Sialic acid synthase offered a binder a chemically mixed site, built largely from loops, with nonpolar patches lying among charged and hydrogen-bonding groups. The problem was to cover the greasy surface without leaving the polar groups unpartnered. Every structure and binding effect described here came from computational prediction, and none was measured.

Target sequence: MTEFTAEFTTNHMGNFNVLMRMVEQAVDAGADYIKMQKKDVENFYTEEKLNSNYKSPYGHTYREYRKIFEFDRTDFDRFDEKCEDLDIEWFATPQDIKSLHFVLEYNMPYVKVASTNSRNDEMLTELRDKVPKNTGLVISIGGSTMNEVKDTLSHFPDHNIILQHCVSEYPVPPENLGLGNIPVLEEKFGSDRVSIGYSGHETGIGASLAAIDMGAELVERHFCLSRRSFVHHIEPSLEPDEFDELTTIVEEKDDYESYYEDLPDEAFETNFGMTELEKKFLEENTYSNEFLGEKSDYN

Starting minibinder, 73 residues: MYFSSKEEIKMLFLALLEELEGIDDPEEMKRTFLEFVEGFQEDHPYFTLDDNDKLLLYASVRFFLGQDDDDDF

Co-folded model of the target and the binder:
């Protein structure tokens, strides 16, 4: 049975009351997991980026904007308690090593590795050494070539792995979905400890249903209370009724091909490697451009 | 079903900043917020906010005004 992750990303706006309602509504929408993010903002971005002008309701610099989304230990403890009370599991995407150590204080079923870190040897080594062997790794491989995926996997001989196909465009146009990657990844890397998932950045639910039919065992979608929000990249987020529709279709229907029949043939092609927009996203969202598949030191 | 553009939300947000500036009492702020949103909706056909929209908008206004986000909404 396919499982569903409600990825909260920055859609809580760093507001604890918003976060609590998101937890409640993700549970009601049929999520199997909630996913949080953790980032050491001061060390993740260059000083130039942090000082750049970025006007928003939350401040005048990129530093100010990104810091509002980060919850502290007290908040995470309360979030963890809420999830326990509602019988929902959660896990996190630590964007850097300090954040990894932060989230490992919690008993999570998985640790998520973002595409920005899937080729980062320092991060992968720390994950291998510090993530308990009975904790799974969900690894998004957006932008990776097949050789890079093989190299990423070589870091984790003893962990259960979910390789997530994704495209780092927000939103992903249908012709760039690359859903053909899913069966290729299954054929090349699938095993008793490696399965294939999908992290969808498209609009609507159809492509996610297609990904399931292509073999995805875990589907991650961005979740929001409403797309009428000031946060960046809100467009691919599902509102609660849309997430509920997605999970309900999979639970209740034997056949849902009608929900994706309008996808172009190009959606089902393979697309290993980076698109131009994906390259731009990765350059802006690593703690240095050196993690975008170029050899370099970290920082 | 009616949807507003992000530009209508931005207009409402900026107007709320002016309307709510200087209110220190959380209960007065919440009441004034809800009344102002209702009035704005009356003046803008096809513009409707549900409870989730209101929560997100209120959270944004309180943050911008530098207020504690512990309030029950």
């Amino acid at each position: 049975m396919t499982e569903f992750t409600a990825e909260f990303t920055t859609n809580h706006m760093g507001n604890f009351n918003v976060l609590m309602r998101m937890v409640e509504q993700a549970v009601d929408a049929g999520a199997d997991y909630i996913k949080m993010q953790k980032k050491d903002v001061e060390n993740f971005y260059t000083e130039e980026k942090l000082n750049s002008n970025y006007k928003s309701p939350y401040g005048h610099t990129y530093r100010e904007y990104r810091k509002i989304f980060e919850f502290d230990r007290t908040d995470f403890d309360r979030f963890d308690e809420k999830c326990e009370d509602l019988d929902i599991e959660w896990f996190a995407t630590p964007q850097d090593i300090k954040s990894l150590h932060f989230v490992l204080e919690y008993n999570m079923p998985y640790v998520k590795v973002a595409s920005t870190n899937s080729r980062n040897d320092e991060m992968l080594t720390e994950l291998r050494d510090k993530v308990p062997k009975n904790t799974g790794l969900v690894i998004s491989i957006g932008g990776s070539t097949m050789n890079e995926v093989k190299d990423t996997l070589s870091h984790f001989p003893d962990h259960n792995i979910i390789l997530q196909h994704c495209v780092s465009e927000y939103p992903v146009p249908p012709e760039n979905l690359g859903l053909g990657n899913i069966p290729v990844l299954e054929e090349k890397f699938g095993s008793d400890r490696v399965s294939i998932g999908y992290s969808g950045h498209e609009t609507g639910i159809g492509a996610s249903l297609a990904a399931i039919d292509m073999g995805a065992e875990l589907v991650e979608r961005h979740f929001c209370l409403s797309r009428r929000s000031f946060v960046h990249h809100i467009e691919p987020s599902l509102e609660p009724d849309e997430f509920d529709e997605l999970t309900t279709i999979v639970e209740e229907k034997d056949d849902y091909e009608s929900y994706y029949e309008d996808l172009p043939d190009e959606a089902f092609e393979t697309n290993f490697g980076m698109t131009e927009l994906e390259k731009k996203f990765l350059e802006e969202n690593t703690y240095s451009n050196e993690f975008l598949g170029e050899k370099s030191d970290y920082n | 079903m009616y949807f507003s553009s992000k530009e209508e939300i931005k207009m409402l947000f900026l107007a709320l900043l002016e309307e709510l500036e200087g209110i220190d009492d959380p209960e007065e702020m919440k009441r004034t917020f809800l009344e102002f949103v209702e009035g704005f909706q009356e003046d803008h056909p096809y513009f409707t906010l549900d409870d989730n929209d209101k929560l997100l908008l209120y959270a944004s206004v309180r943050f911008f005004l530098g207020q504690d986000d512990d309030d029950d909404f």

The starting binder served as the first template. Its helix 3 lay along the target's Val18, Arg21, Leu225 and Tyr58, while helix 1 met the target's Pro57, Arg228 and Phe230. An edited design replaced the template only if its predicted binding improved.

## Design 1: K10L

K10L, in helix 1, reduced predicted binding. The binder's Lys10 had no stable contact with the target, and leucine only grazed the target's Phe230. The edit traded a charge for nonpolar surface that found little to cover, although the contacts alone did not explain the loss.

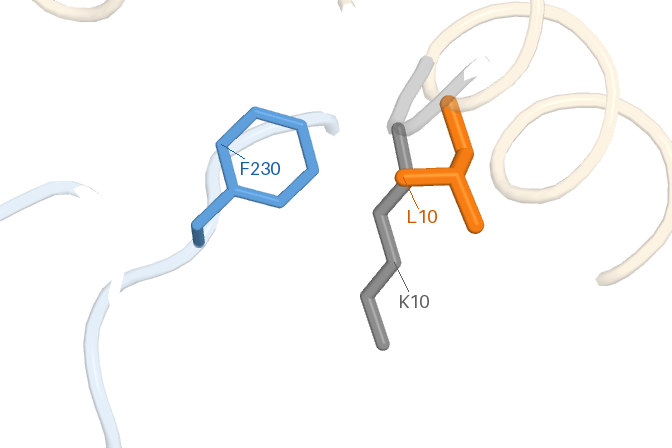
K10L beside the target's Phe230, with the old side chain gray, the new one orange and target residues blue. Throughout, dashed lines are the polar contacts of just the one model drawn; the text goes by what most predictions agree on, which may be fewer bonds.

## Design 2: S4T

Predicted binding was unchanged by S4T, in the loop before helix 1. The binder's Ser4 had brushed the target's Arg228, whereas threonine made no lasting contact. This position appeared too peripheral for an added methyl group to matter.

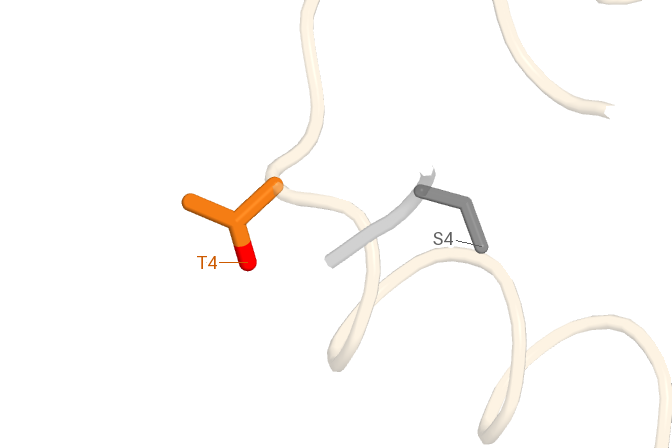
S4T, with the old binder laid onto the new pose and no target residue near enough to draw.

## Design 3: F13Y/L57K/D69N

F13Y/L57K/D69N was predicted to weaken binding severely, and the binder could no longer be placed reliably. In the template, Phe13 in helix 1 had rested against the target's Pro57 and Phe230, Leu57 in helix 3 had skimmed that same Phe230, and Asp69 in the C-terminal loop had a backbone hydrogen bond to the target's Asn17. Adding a hydroxyl and a charge near a nonpolar patch may have been costly, but no single edit could be blamed.

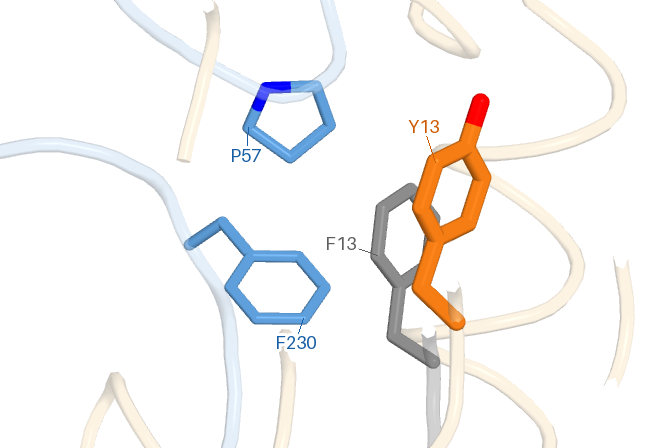
F13Y laid onto the template's pose, with the target's Pro57 and Phe230.

## Design 4: L55E

With L55E, in helix 3, predicted binding fell sharply and no dependable pose remained. The binder's Leu55 had lain against the target's Val18 and Arg21. Glutamate might in principle pair with that arginine, but the result suggested that this spot needed nonpolar cover for the valine and the arginine's aliphatic stem.

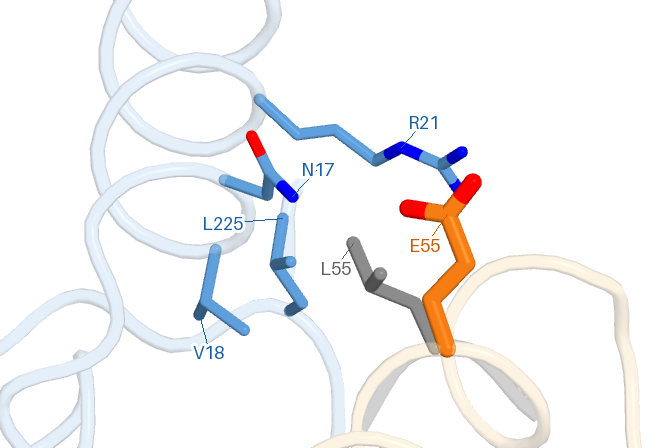
L55E laid onto the template's pose, among the target's Asn17, Val18, Arg21 and Leu225.

## Design 5: D53R

The charge reversal D53R, in helix 3, reduced predicted binding. The binder's Asp53 had formed a hydrogen bond to the target's Ser226 and a salt bridge with its Arg228. Arginine kept the hydrogen bond but set a positive charge beside Arg228, the likely source of the penalty. Hydrogen bonds from the binder's Thr48 backbone to Arg228 and from its Asn52 to the target's Gln25 also disappeared, and new packing elsewhere along helix 3 did not compensate.

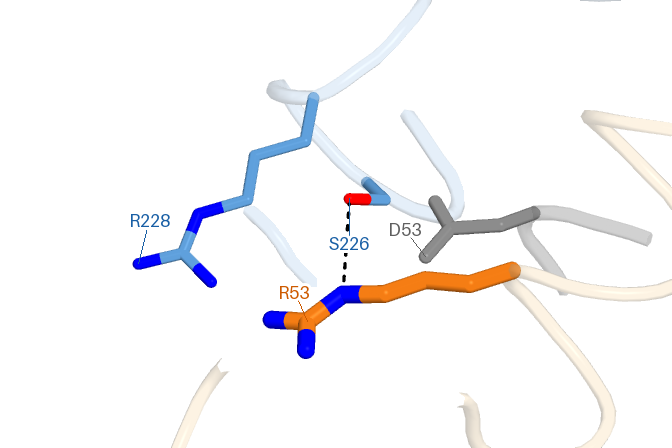
D53R next to the target's Ser226 and Arg228.

## Design 6: F13W

F13W left predicted binding essentially unchanged. Tryptophan in helix 1 sat against the target's Pro57 and Phe230, as phenylalanine had. The patch seemed to have room for a larger aromatic ring without rewarding it, so the template kept Phe13.

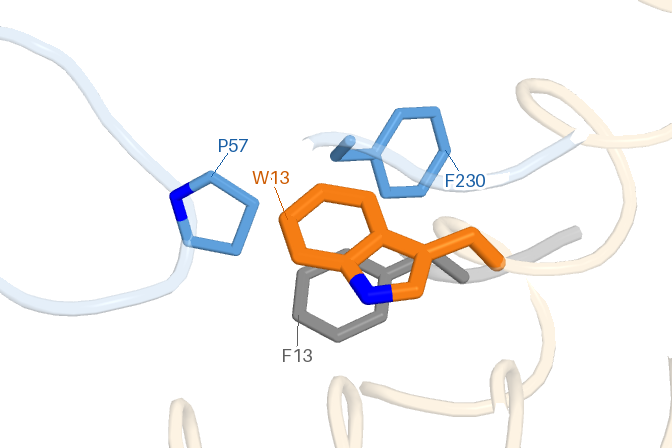
F13W against the target's Pro57 and Phe230.

## Design 7: K6R/D69L/F73Y

K6R/D69L/F73Y made no appreciable difference to predicted binding. In helix 1, Lys6 had only grazed the target, while arginine hydrogen-bonded to the backbone of the target's Arg227 and Ser229. In the binder's tail, Leu69 gave up the backbone hydrogen bond to the target's Asn17 for glancing contacts around Met13, Phe16 and Tyr58. The binder's last residue exchanged a faint touch on the target's Arg21 for one on Asn17. The changes may have offset one another, or each may have mattered little.

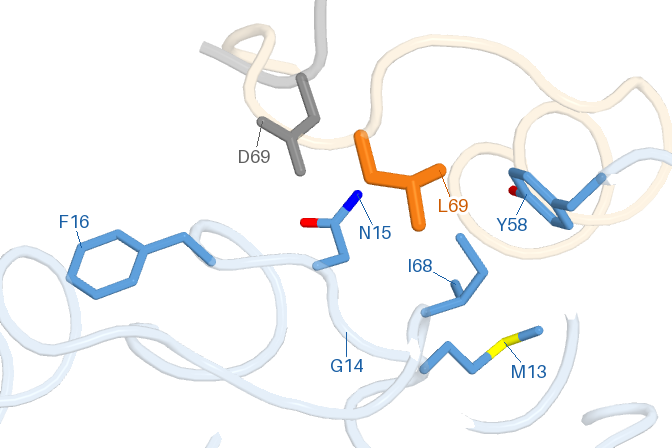
D69L near the target's Met13, Asn15, Phe16 and Tyr58.

## Design 8: N52L

N52L, in helix 3, greatly reduced predicted binding and left the binder's placement uncertain. The binder's Asn52 had hydrogen-bonded to the target's Arg21, Gln25 and Leu225 backbone, while also packing against Leu225. Leucine is similar in size but has no side-chain donor or acceptor, so the amide's polar network was probably important in positioning the helix.

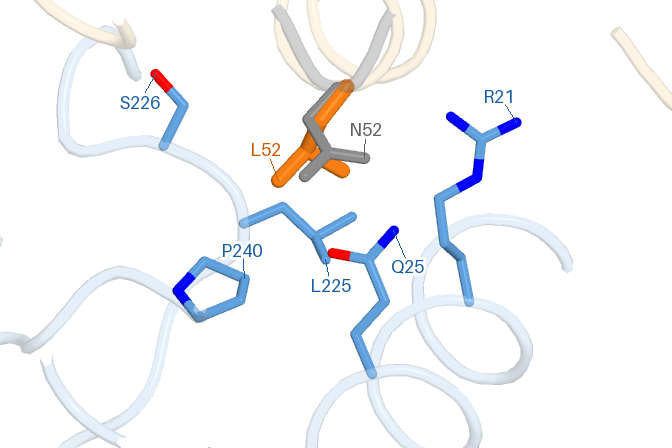
N52L laid onto the template's pose, with the target's Arg21, Gln25 and Leu225.

## Design 9: A59V

Predicted binding improved with A59V, in helix 3. The binder's Ala59 had reached only the target's Asn15, and valine kept that contact while extending to Met13. The added methyl groups probably filled spare room beside the methionine. Elsewhere, the binder's Leu49 settled against the target's Arg228. This design became the template.

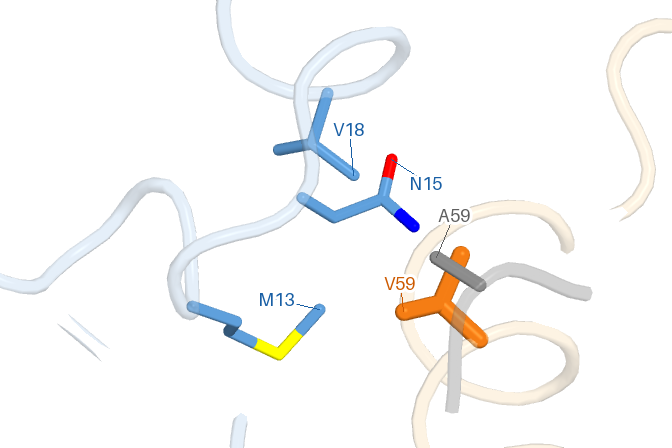
A59V among the target's Met13, Asn15 and Val18.

## Design 10: K6R

K6R on its own left predicted binding where it was. In the new template, the binder's Lys6 formed a salt bridge with the target's Glu235. Arginine lost it and only brushed the target's Arg227, Ser229 and Ile234, which suggested that this ion pair contributed little.

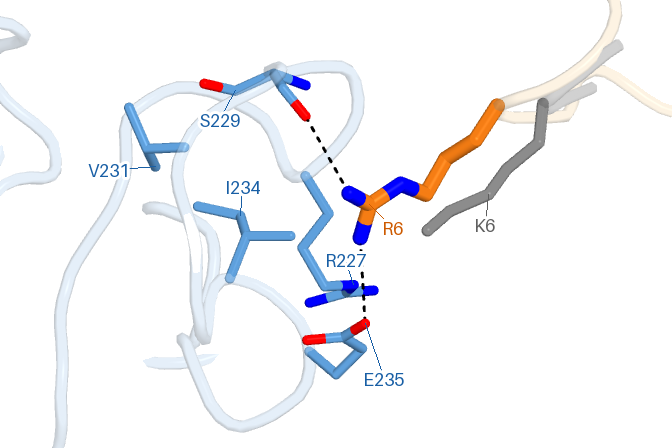
K6R near the target's Arg227, Ser229, Ile234 and Glu235.

## Design 11: D70K

D70K, in the C-terminal loop, was predicted neither to strengthen nor to weaken binding. The binder's Asp70 had made only slight contact with the target's Asn17. Lysine gained a backbone hydrogen bond to that residue and a salt bridge with the target's Asp75. On a probably flexible, exposed tail, such pairings may be worth little more than the interactions with water they replace.

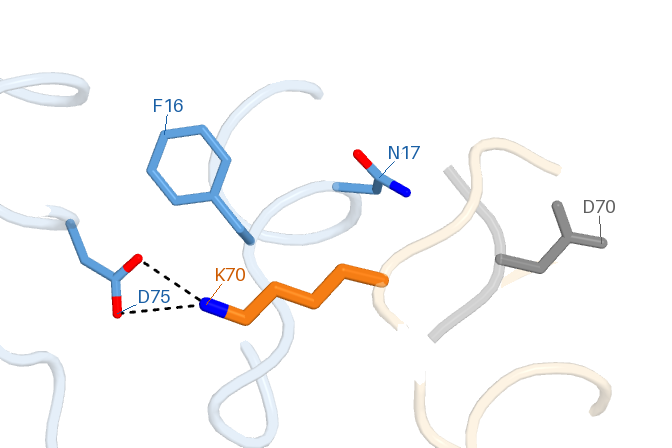
D70K near the target's Phe16, Asn17 and Asp75, with the old binder laid onto the new pose.

## Design 12: K10H/N52F/V59Q

K10H/N52F/V59Q caused a large drop in predicted binding, and the binder adopted a different pose. In helix 3, Phe52 kept none of the asparagine's bonds to the target's Arg21, Gln25 and Leu225, and Gln59 lost the valine's packing against the target's Met13 and Asn15. In helix 1, His10 engaged the target's Pro57, Tyr58, Val231 and His232, and the Phe230 backbone, where lysine had no stable partner. Those contacts belonged to the altered pose and were no evidence that histidine helped. Loss of the Asn52 amide was a plausible cause, given N52L, but was not isolated here.

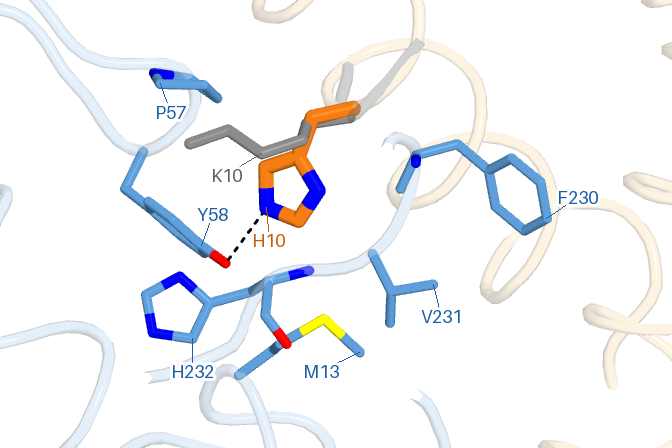
K10H near the target's Pro57, Tyr58, Phe230 and His232, with the old binder laid onto the new pose.

## Design 13: F73Y

Predicted binding held level after F73Y, at the binder's C terminus. Phenylalanine had just grazed the target's Arg21, and tyrosine found no consistent partner. The ring apparently lay too far from the main interface for a hydroxyl to count.

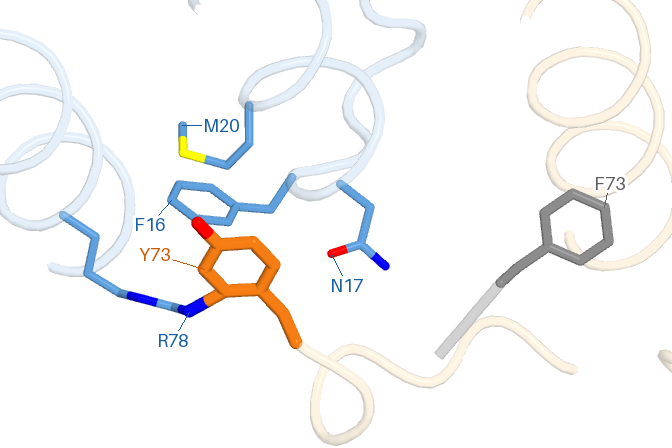
F73Y near the target's Phe16, Asn17, Met20 and Arg78, with the old binder laid onto the new pose.

## Design 14: S5D

S5D, at the start of helix 1, was predicted to strengthen binding. The binder's Ser5 had no stable target contact, whereas aspartate formed a salt bridge with the target's Arg228, which already paired with the binder's Asp53. The binder's Phe47 also came to rest against that arginine, and its Ser60 against the target's Tyr58. Extra negative charge around Arg228 probably explained the gain, consistent with the penalty for D53R. The template now carried S5D and A59V.

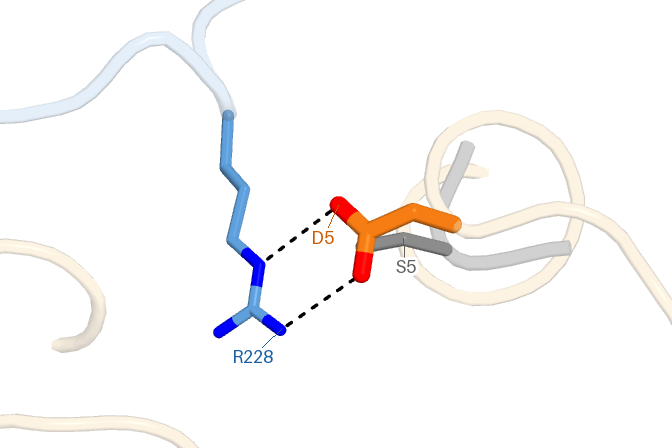
S5D beside the target's Arg228.

## Design 15: L56V/F64R/D68H

L56V/F64R/D68H improved predicted binding. In helix 3, the smaller Val56 kept leucine's contacts with the target's Met13 and Ser226, gave up Val18 and Leu225, and added Ser229, while the binder's Val59 took over contact with Val18. Arg64 lay against the target's Pro57 as phenylalanine had, presumably through its aliphatic stem. Loop position 68 had no stable target contact before or after.

The binder lost hydrogen bonds from its Asp51 backbone to the target's Arg21 and from Asn52 to the target's Leu225 backbone, and its Asp53 came near the like-charged Glu239 of the target. Helix 3 may have seated better overall, but the contacts gave no clear explanation and no edit could be credited alone. All three were carried forward.

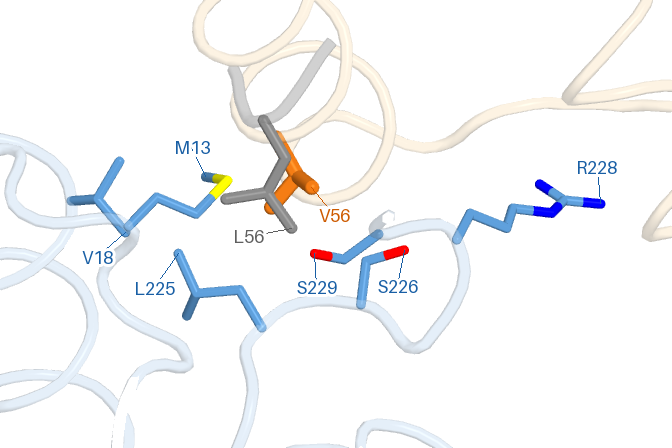
L56V among the target's Met13, Val18, Leu225, Ser226 and Ser229.

## Design 16: K6R

Repeated on this template, K6R did not shift predicted binding. The binder's Lys6 salt bridge to the target's Glu235 gave way to arginine hydrogen bonds with the target's Arg227 and Ser229 backbone. Either basic residue seemed adequate at this edge of the site, and lysine stayed.

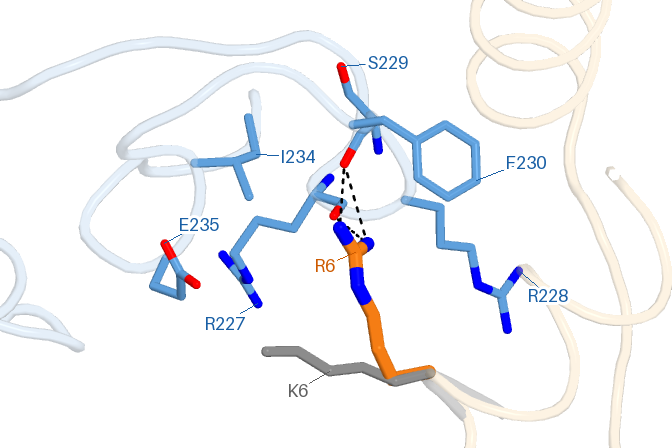
K6R near the target's Arg227, Ser229 and Glu235.

## Design 17: I9F

I9F, in helix 1, reduced predicted binding drastically. The binder's Ile9 had packed against the target's Arg228, but phenylalanine held no stable contact. The binder also lost its Asp5 salt bridge to Arg228 and its Phe13 packing on the target's Pro57. The bulkier ring probably displaced helix 1, and new contacts from the binder's Lys10, Leu49 and Leu57 did not make up for it.

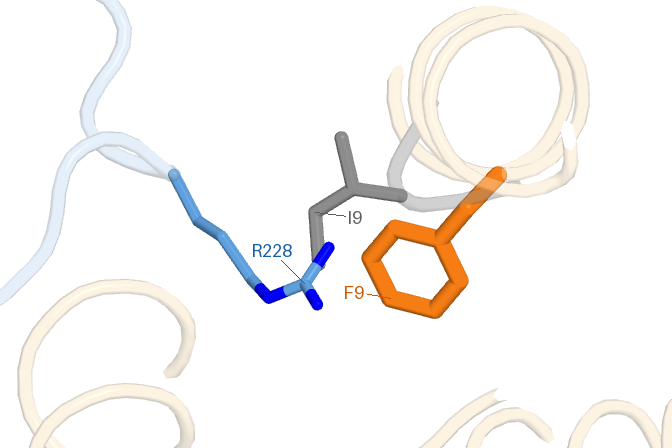
I9F beside the target's Arg228.

## The final template

Design 15 was the best overall, carrying S5D/L56V/A59V/F64R/D68H. Its predicted binding was much stronger than that of the starting binder, and its interface was modelled with confidence.

Final sequence: MYFSDKEEIKMLFLALLEELEGIDDPEEMKRTFLEFVEGFQEDHPYFTLDDNDKLVLYVSVRFRLGQHDDDDF

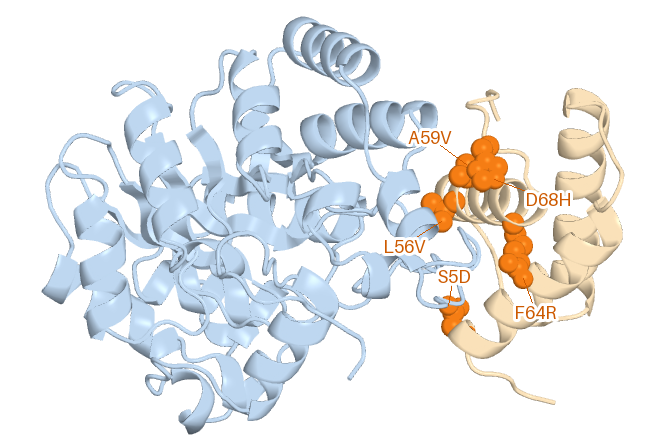
The final complex, with the target pale blue, the binder pale orange and side chains that differ from the start as orange spheres.

The predictions favored a binder that surrounded the target's Arg228 with acidic side chains at positions 5 and 53 and a compact branched one at 9. Along helix 3 they favored an amide at 52 for the target's Arg21 and Gln25, leucine at 55 against its Val18, and valine at 59 against its Met13 and Asn15. Valine at 56 and arginine at 64 were supported only jointly with His68. The target's Pro57 and Phe230 accepted either phenylalanine or tryptophan at binder position 13. The binder's Ser60 and Phe63 met the target's Tyr58 in the final model but were never varied.

The predictions argued against positive charge at binder position 53, an acid at 55, a nonpolar side chain at 52, an aromatic ring at 9 and, less strongly, leucine at 10. The single edits at 4, 6, 70 and 73 brought no predicted gain, even when they added polar contacts.